# Side-chain changes in a minibinder against a LuxR family regulator

The starting design is an 80-residue helical minibinder that rests its second and third helices against a LuxR family transcriptional regulator from Sinomonas.

Target sequence, possibly one domain of the protein: MDSSDEAIEAIRVYLLDGHEVSRRGLRDLLEEQGMVVVGESETAAEAAARIPALRPDVAVLDARPAGGAGIEVCRRIRSIDKSIRCLILAEDHDEQVFRKTVLAGASGYLVKQLSGQDIAAAVRRAAAGEVLFDPEEEDRILSAAIEARQSRPGAYEGLTPKESRVLELLGQGMTNRQIADEMVLAEKTAKNYVSAVLAKLGLHHRTQAALYVAQAERRRHGPHA

Starting binder sequence: SRLARMRRLLERYEEADSLAEKREALEEFAEVARAGGSSSSSSSSSSSSSDAAEAKRLKRAGRRFMRSLIEEEEEEEEAQ

Co-folded model of the target and the binder:
Amino acid sequence: MDSSDEAIEAIRVYLLDGHEVSRRGLRDLLEEQGMVVVGESETAAEAAARIPALRPDVAVLDARPAGGAGIEVCRRIRSIDKSIRCLILAEDHDEQVFRKTVLAGASGYLVKQLSGQDIAAAVRRAAAGEVLFDPEEEDRILSAAIEARQSRPGAYEGLTPKESRVLELLGQGMTNRQIADEMVLAEKTAKNYVSAVLAKLGLHHRTQAALYVAQAERRRHGPHA
Amino acid sequence: SRLARMRRLLERYEEADSLAEKREALEEFAEVARAGGSSSSSSSSSSSSSDAAEAKRLKRAGRRFMRSLIEEEEEEEEAQ
Repeated sequence: MDSSDEAIEAIRVYLLDGHEVSRRGLRDLLEEQGMVVVGESETAAEAAARIPALRPDVAVLDARPAGGAGIEVCRRIRSIDKSIRCLILAEDHDEQVFRKTVLAGASGYLVKQLSGQDIAAAVRRAAAGEVLFDPEEEDRILSAAIEARQSRPGAYEGLTPKESRVLELLGQGMTNRQIADEMVLAEKTAKNYVSAVLAKLGLHHRTQAALYVAQAERRRHGPHA
Repeated sequence: SRLARMRRLLERYEEADSLAEKREALEEFAEVARAGGSSSSSSSSSSSSSDAAEAKRLKRAGRRFMRSLIEEEEEEEEAQ
């Protein structure tokens, strides 16, 4: 517990939260618990750029930072360095945000109303490689995703995987800014993807994307499946 | 038995050389594990508690592999 425990390096944490007061409070609490906050930011874009270089043990990511989605930051970080554990921090339990958090490869989903002691404990568990989700909920979410991907292969003919993702978001009615936020891209980059997708599919207007997606789904499952 | 089938499917995942083979193993694992949850409620009571513990351990490993596969597939999709 004593000197041999002191040989264990302090847990290095990165904080993403658009609210300065909340971010500062969490920083203070984690540092009181012997952790080192190696960086912090308000925006998803800044976090996505800085976290891989800083290589924290744990990234604590607000679900809705300024200018983006914390879950997409998690996806980007995990694709670059799987040793970086992610915890998503949300105002409330939201079923859809929770599901996306599990699928993004995060280690946990925390509600901000937790005490600082509970948040620090979660950070320690994530740093140790634990996954903090309820096992039955995680089973259902992961199994459903594995099975759904088989019946809907995730690629449309002639589109790259990123282009297919853009098409799906277009089909949901998202704007270029919303797509950029969702995928953690510059808005101009998202616009370029949208243009490329529409061109490849021979669509003249983005409003046609929802119909295209619906028709593609029907071809895969049959009209009366 | 169902546990033996679950175990072999996780071994198949570990031995797989491609994402497609990994996905196939986990898709079947998910189906077998789901059916096992139903039948465990109707199982006889003789040595069933050790089977329940083994099923729990296999499901935990399955979740870890499913998370890994989802991440690997996301990485492949993001490659240009």

Binder residues M66, L69 and I70 cover a hydrophobic patch formed by target L142 and I146. On one side, binder R63 and R67 meet the target's acidic E138/D139 pair. On the other, glutamates near the binder's C-terminus pair with target R78, K82 and R149. All structures and shifts in binding described here are computational predictions, not experimental observations. Each variant is made from, and compared with, the best design so far, called the reference.

1. What do F65L and M66L do together? The pair is predicted to be strongly deleterious, and the starting design remains the reference. On binder helix 3, F65 has no lasting target contact, while M66 lies against target L142 and I146. The variant cannot be placed reliably on the target. Leucine may fit the patch less well than flexible methionine, but either change could be responsible.

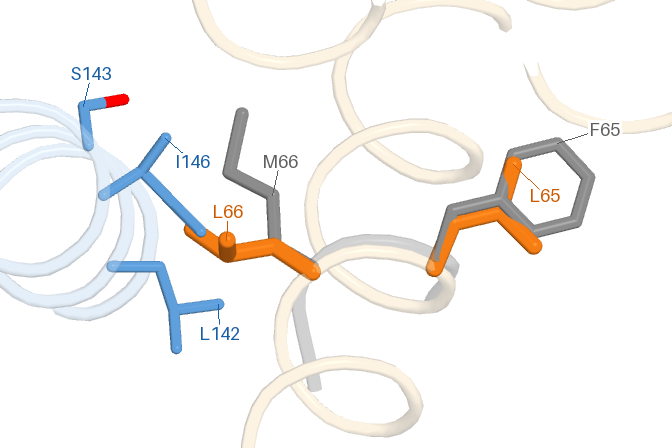
Binder F65L and M66L overlaid on the earlier pose, with old side chains in gray, new ones in orange, and target L142, S143 and I146 in blue. The close-ups each come from a single predicted structure, whose polar contacts are dashed; the discussion ignores those that don't recur across predictions.

2. How does the binder fare with E71T and E77R? This variant is predicted to be strongly beneficial and becomes the reference. On helix 3, E71 forms a salt bridge with target R78, whereas T71 only grazes target K82. Binder position 77 stays against target P161 but trades its salt bridge with target R149 for a like-charge approach. These contacts do not explain the gain.

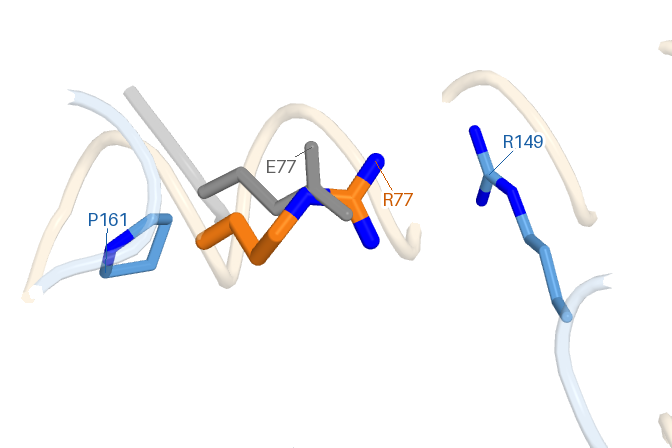
Binder E77R with target R149 and P161.

3. What follows from M66E? The change is predicted to be strongly deleterious and is dropped. Binder M66 covers target L142 and I146, and with glutamate there, no dependable binding arrangement emerges. A likely reason is the cost of stripping water from a carboxylate to set it against hydrocarbon side chains.

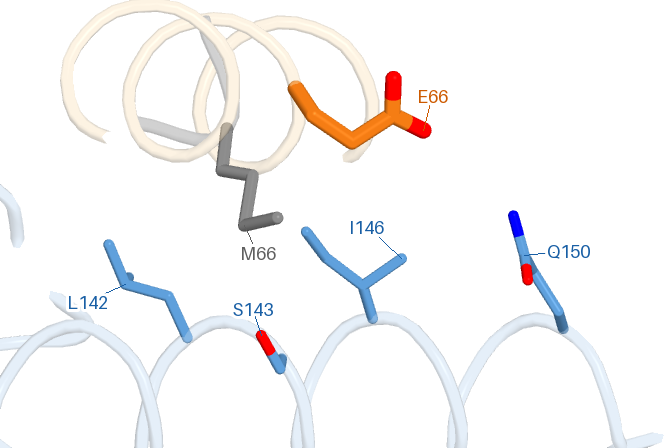
Binder M66E with target L142, S143, I146 and Q150.

4. What is the effect of R67I on helix 3? It is predicted to be strongly deleterious, so the reference stands. Binder R67 lies along target V131 and L142 and pairs its charged tip with E138. I67 instead meets target A145 and I146, with the binder in a different pose. Arginine's reach and charge may help hold the original alignment.

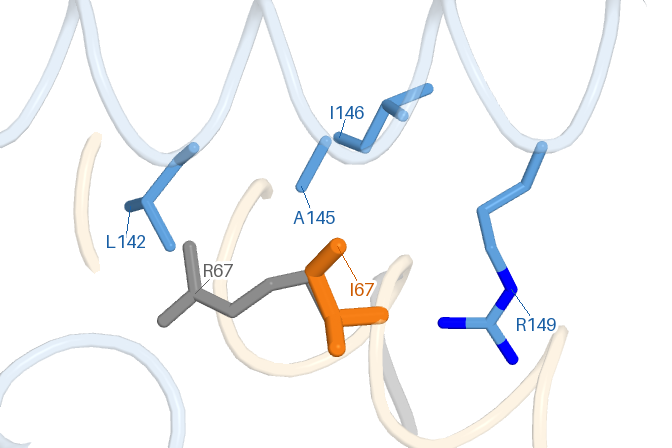
Binder R67I, with the old binder overlaid on the new pose, beside target L142, A145, I146 and R149.

5. What happens with two aromatic changes, M66F and L69F? Together they are predicted to be strongly deleterious, and neither is kept. In the reference, binder M66 contacts target L142 and I146, and binder L69 just brushes I146. The variant has no trustworthy placement. Two rigid rings may crowd the patch, though their separate effects are unknown.

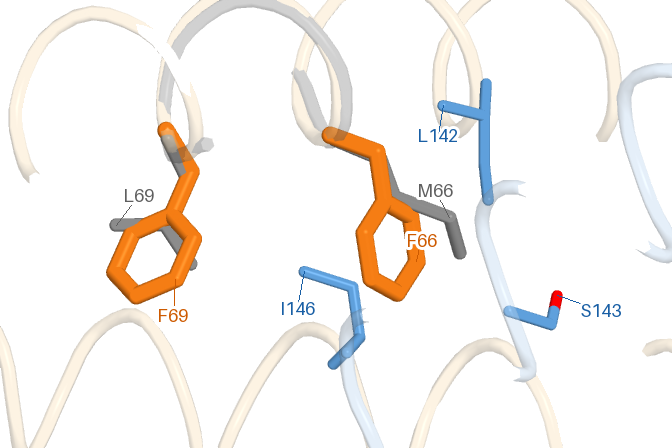
Binder M66F and L69F overlaid on the earlier pose, with target L142, S143 and I146.

6. How do E27V and A30I on helix 2 compare with the reference? They are predicted to be beneficial, and both carry forward. Binder position 27 moves its contact from target I146 to Q150. Where A30 reaches only target S143, I30 also reaches I146 and E147, and binder L26 now settles against I146 too. Fuller nonpolar cover around target I146 plausibly helps, although neither change can be credited alone.

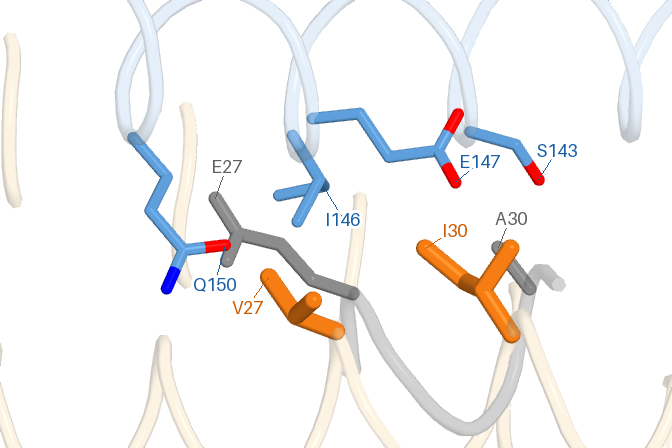
Binder E27V and A30I with target S143, I146, E147 and Q150.

7. What comes of E74P and E75Q, late in helix 3? The combination is predicted to be neutral and is not adopted. Binder position 74 exchanges glancing contacts with target R75 and R149 for one with P161, and position 75 leaves target S79. As the pose shifts, binder I70 gains target L103 and R149, while binder R23 loses its hydrogen bond to the backbone of target I146. The gains and losses may cancel.

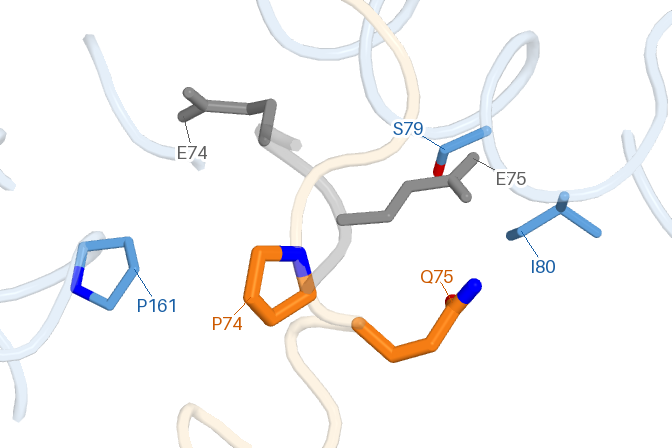
Binder E74P and E75Q, with the old binder overlaid on the new pose, beside target S79, I80 and P161.

8. What if R77E restores the original glutamate? The reversal is predicted to be neutral, so R77 stays. A salt bridge with target R149 replaces the like-charge approach, yet brings no clear advantage, perhaps because water screens these charges. This suggests that E71T supplied the gain in variant 2, though it is never tested alone.

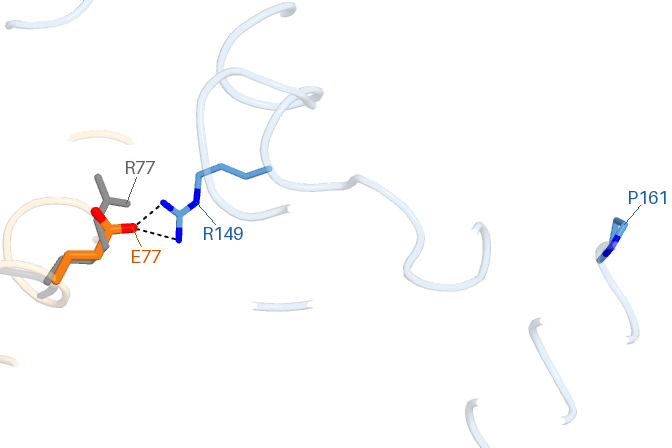
Binder R77E with target R149 and P161.

9. How does L69D affect the design? It is predicted to be deleterious and is set aside. Aspartate still touches target I146, as leucine does, but binder R23 loses its hydrogen bond to that residue's backbone, while binder I70 picks up target R149. A charged group is probably a poor neighbour for the nonpolar I146 side chain.

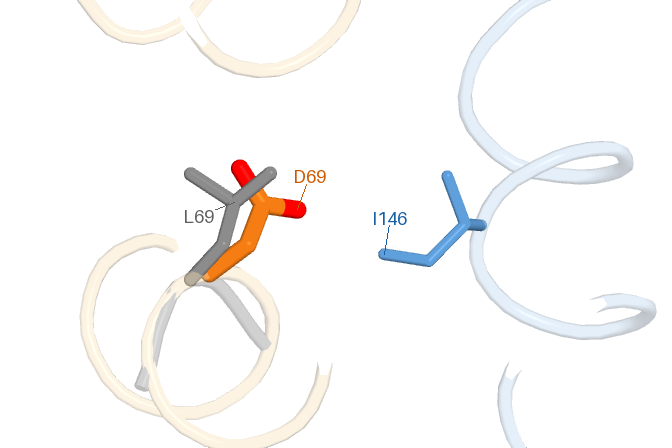
Binder L69D, with the old binder overlaid on the new pose, beside target I146.

10. What results from combining R63Q and E73D? The variant is predicted to be strongly deleterious, leaving the reference unchanged. On helix 3, R63 spans target P135, E138, D139 and L142, forming salt bridges with both acids, and binder E73 pairs with target R149. The variant finds no reliable pose. Removing one charge and shortening the other side chain could each disrupt ion pairing.

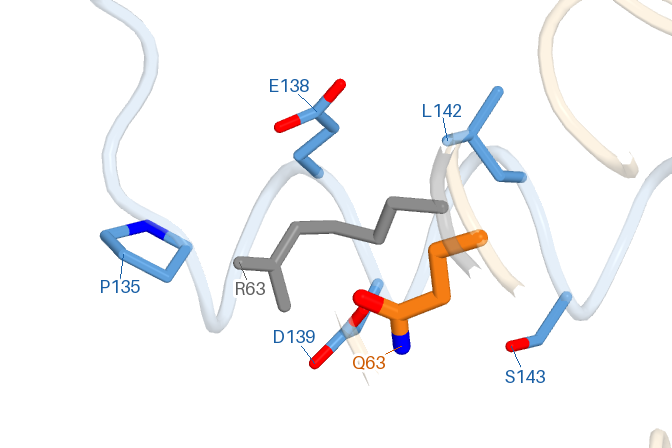
Binder R63Q overlaid on the earlier pose, with target P135, E138, D139, L142 and S143.

11. What about R77Q and E78R at the end of helix 3? These changes are predicted to be neutral and are not retained. Binder Q77 loses the like-charge approach to target R149 and makes no persistent contact. Binder R78 turns a like-charge approach to target E72 into a salt bridge, but sits near the target's positive R75. This end of the binder appears tolerant of charge changes.

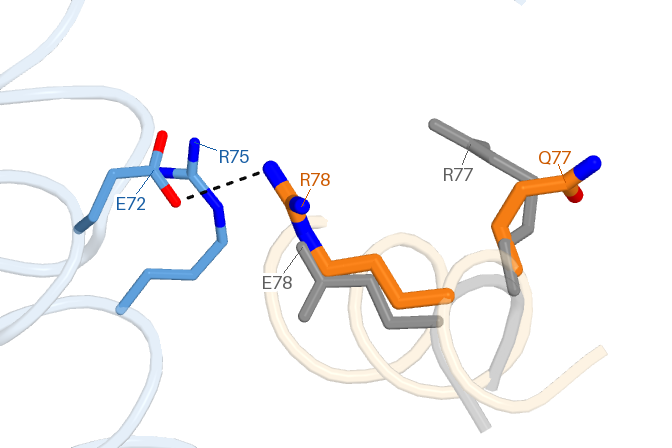
Binder R77Q and E78R, with the old binder overlaid on the new pose, beside target E72 and R75.

12. How does R67N fare? It is predicted to be deleterious, and arginine stays. Binder N67 still touches target L142 but gives up V131 and the salt bridge to E138. Binder L26 also leaves target I146, and binder R63 loses its bridge to target D139. Like isoleucine, asparagine is shorter and uncharged, which suggests that this site favors a long, positive side chain.

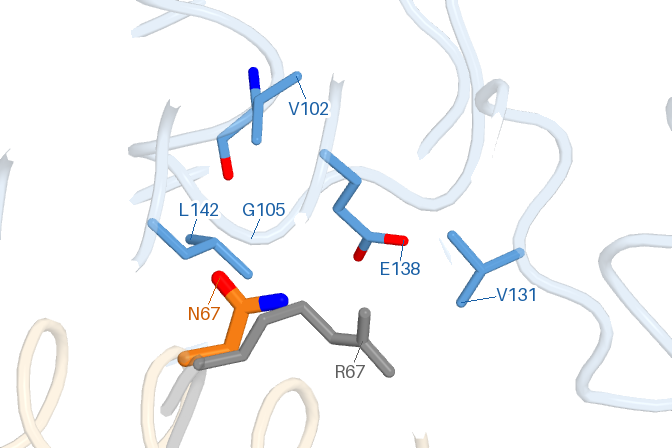
Binder R67N with target V102, G105, V131, E138 and L142.

13. What does A55Y do, earlier in helix 3? The change is predicted to be beneficial and joins the reference. Neither alanine nor tyrosine holds a contact with the target. Elsewhere, binder K59 takes over from R63 in pairing with target D139, binder E74 rests against target R75, and binder E75 bridges to target K82. The effect seems indirect, and the contacts do not reveal how tyrosine produces it.

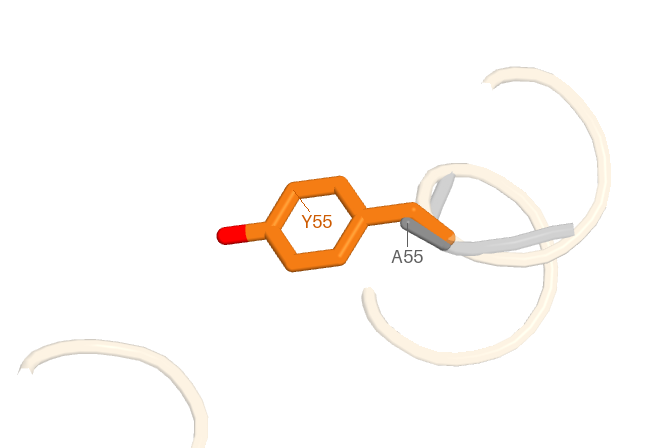
Binder A55Y, with the old binder overlaid on the new pose and no target residue near enough to draw.

14. What does R63Q do by itself? It is predicted to be strongly deleterious and is discarded. Binder Q63 retains target L142 but loses P135, D139 and E138, including the salt bridge to E138. Farther along, binder E75 swaps its bridge to target K82 for a hydrogen bond to S79. Arginine's charge and length probably anchor this region, and losing them could be enough to explain variant 10.

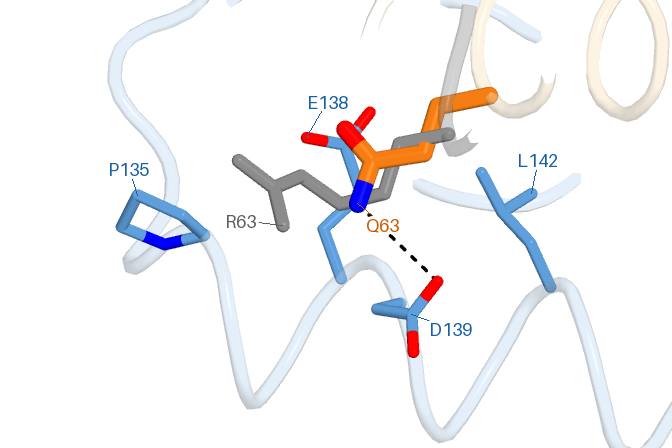
Binder R63Q with target P135, E138, D139 and L142.

15. How does L69V compare? It is predicted to be neutral, and leucine remains. Valine keeps the contact with target I146, while binder I70 gains target A145 and binder E74 loses its salt bridge to target R75. Taken with L69D, this suggests that nonpolar character matters more here than exact size.

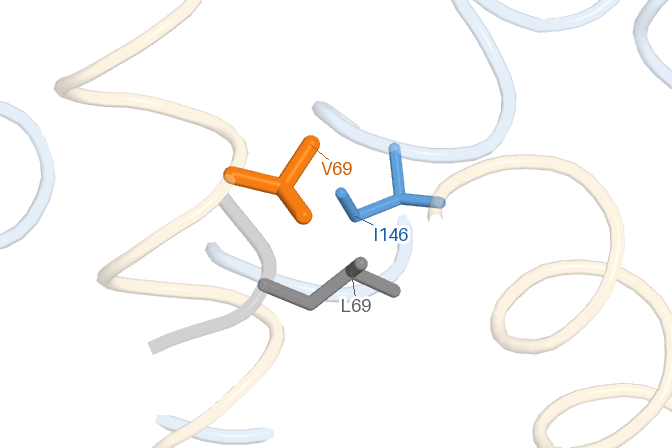
Binder L69V with target I146.

The best design overall is variant 13, which carries E27V, A30I, A55Y, E71T and E77R. Relative to the start, this set is predicted to be strongly beneficial, and its interface is modelled with confidence.

Final binder sequence: SRLARMRRLLERYEEADSLAEKREALVEFIEVARAGGSSSSSSSSSSSSSDAAEYKRLKRAGRRFMRSLITEEEEEREAQ

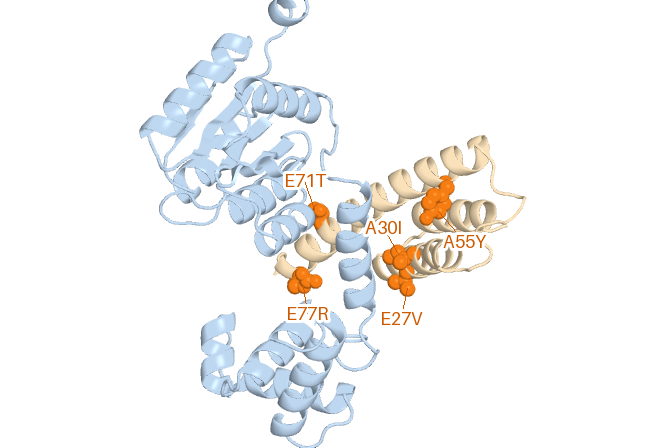
The whole final complex, with the target in pale blue, the binder in pale orange, and side chains that differ from the start as orange spheres.

Against this target, the predictions favor nonpolar cover over L142 and I146. The binder supplies it with methionine at 66, isoleucine at 70 and leucine or valine at 69, extended on helix 2 by L26 and the V27/I30 pair. Beside that patch, they favor arginine at binder positions 63 and 67, lying along the target surface and pairing with its E138, while binder K59 meets target D139.

Tyrosine at binder position 55 and probably threonine at 71 are also favored, for reasons the contacts leave unclear, whereas positions 74, 75, 77 and 78 tolerate the changes tried. The predictions argue against acidic side chains at 66 or 69, the pairs F65L/M66L and M66F/L69F, and shorter, uncharged replacements for R63 or R67.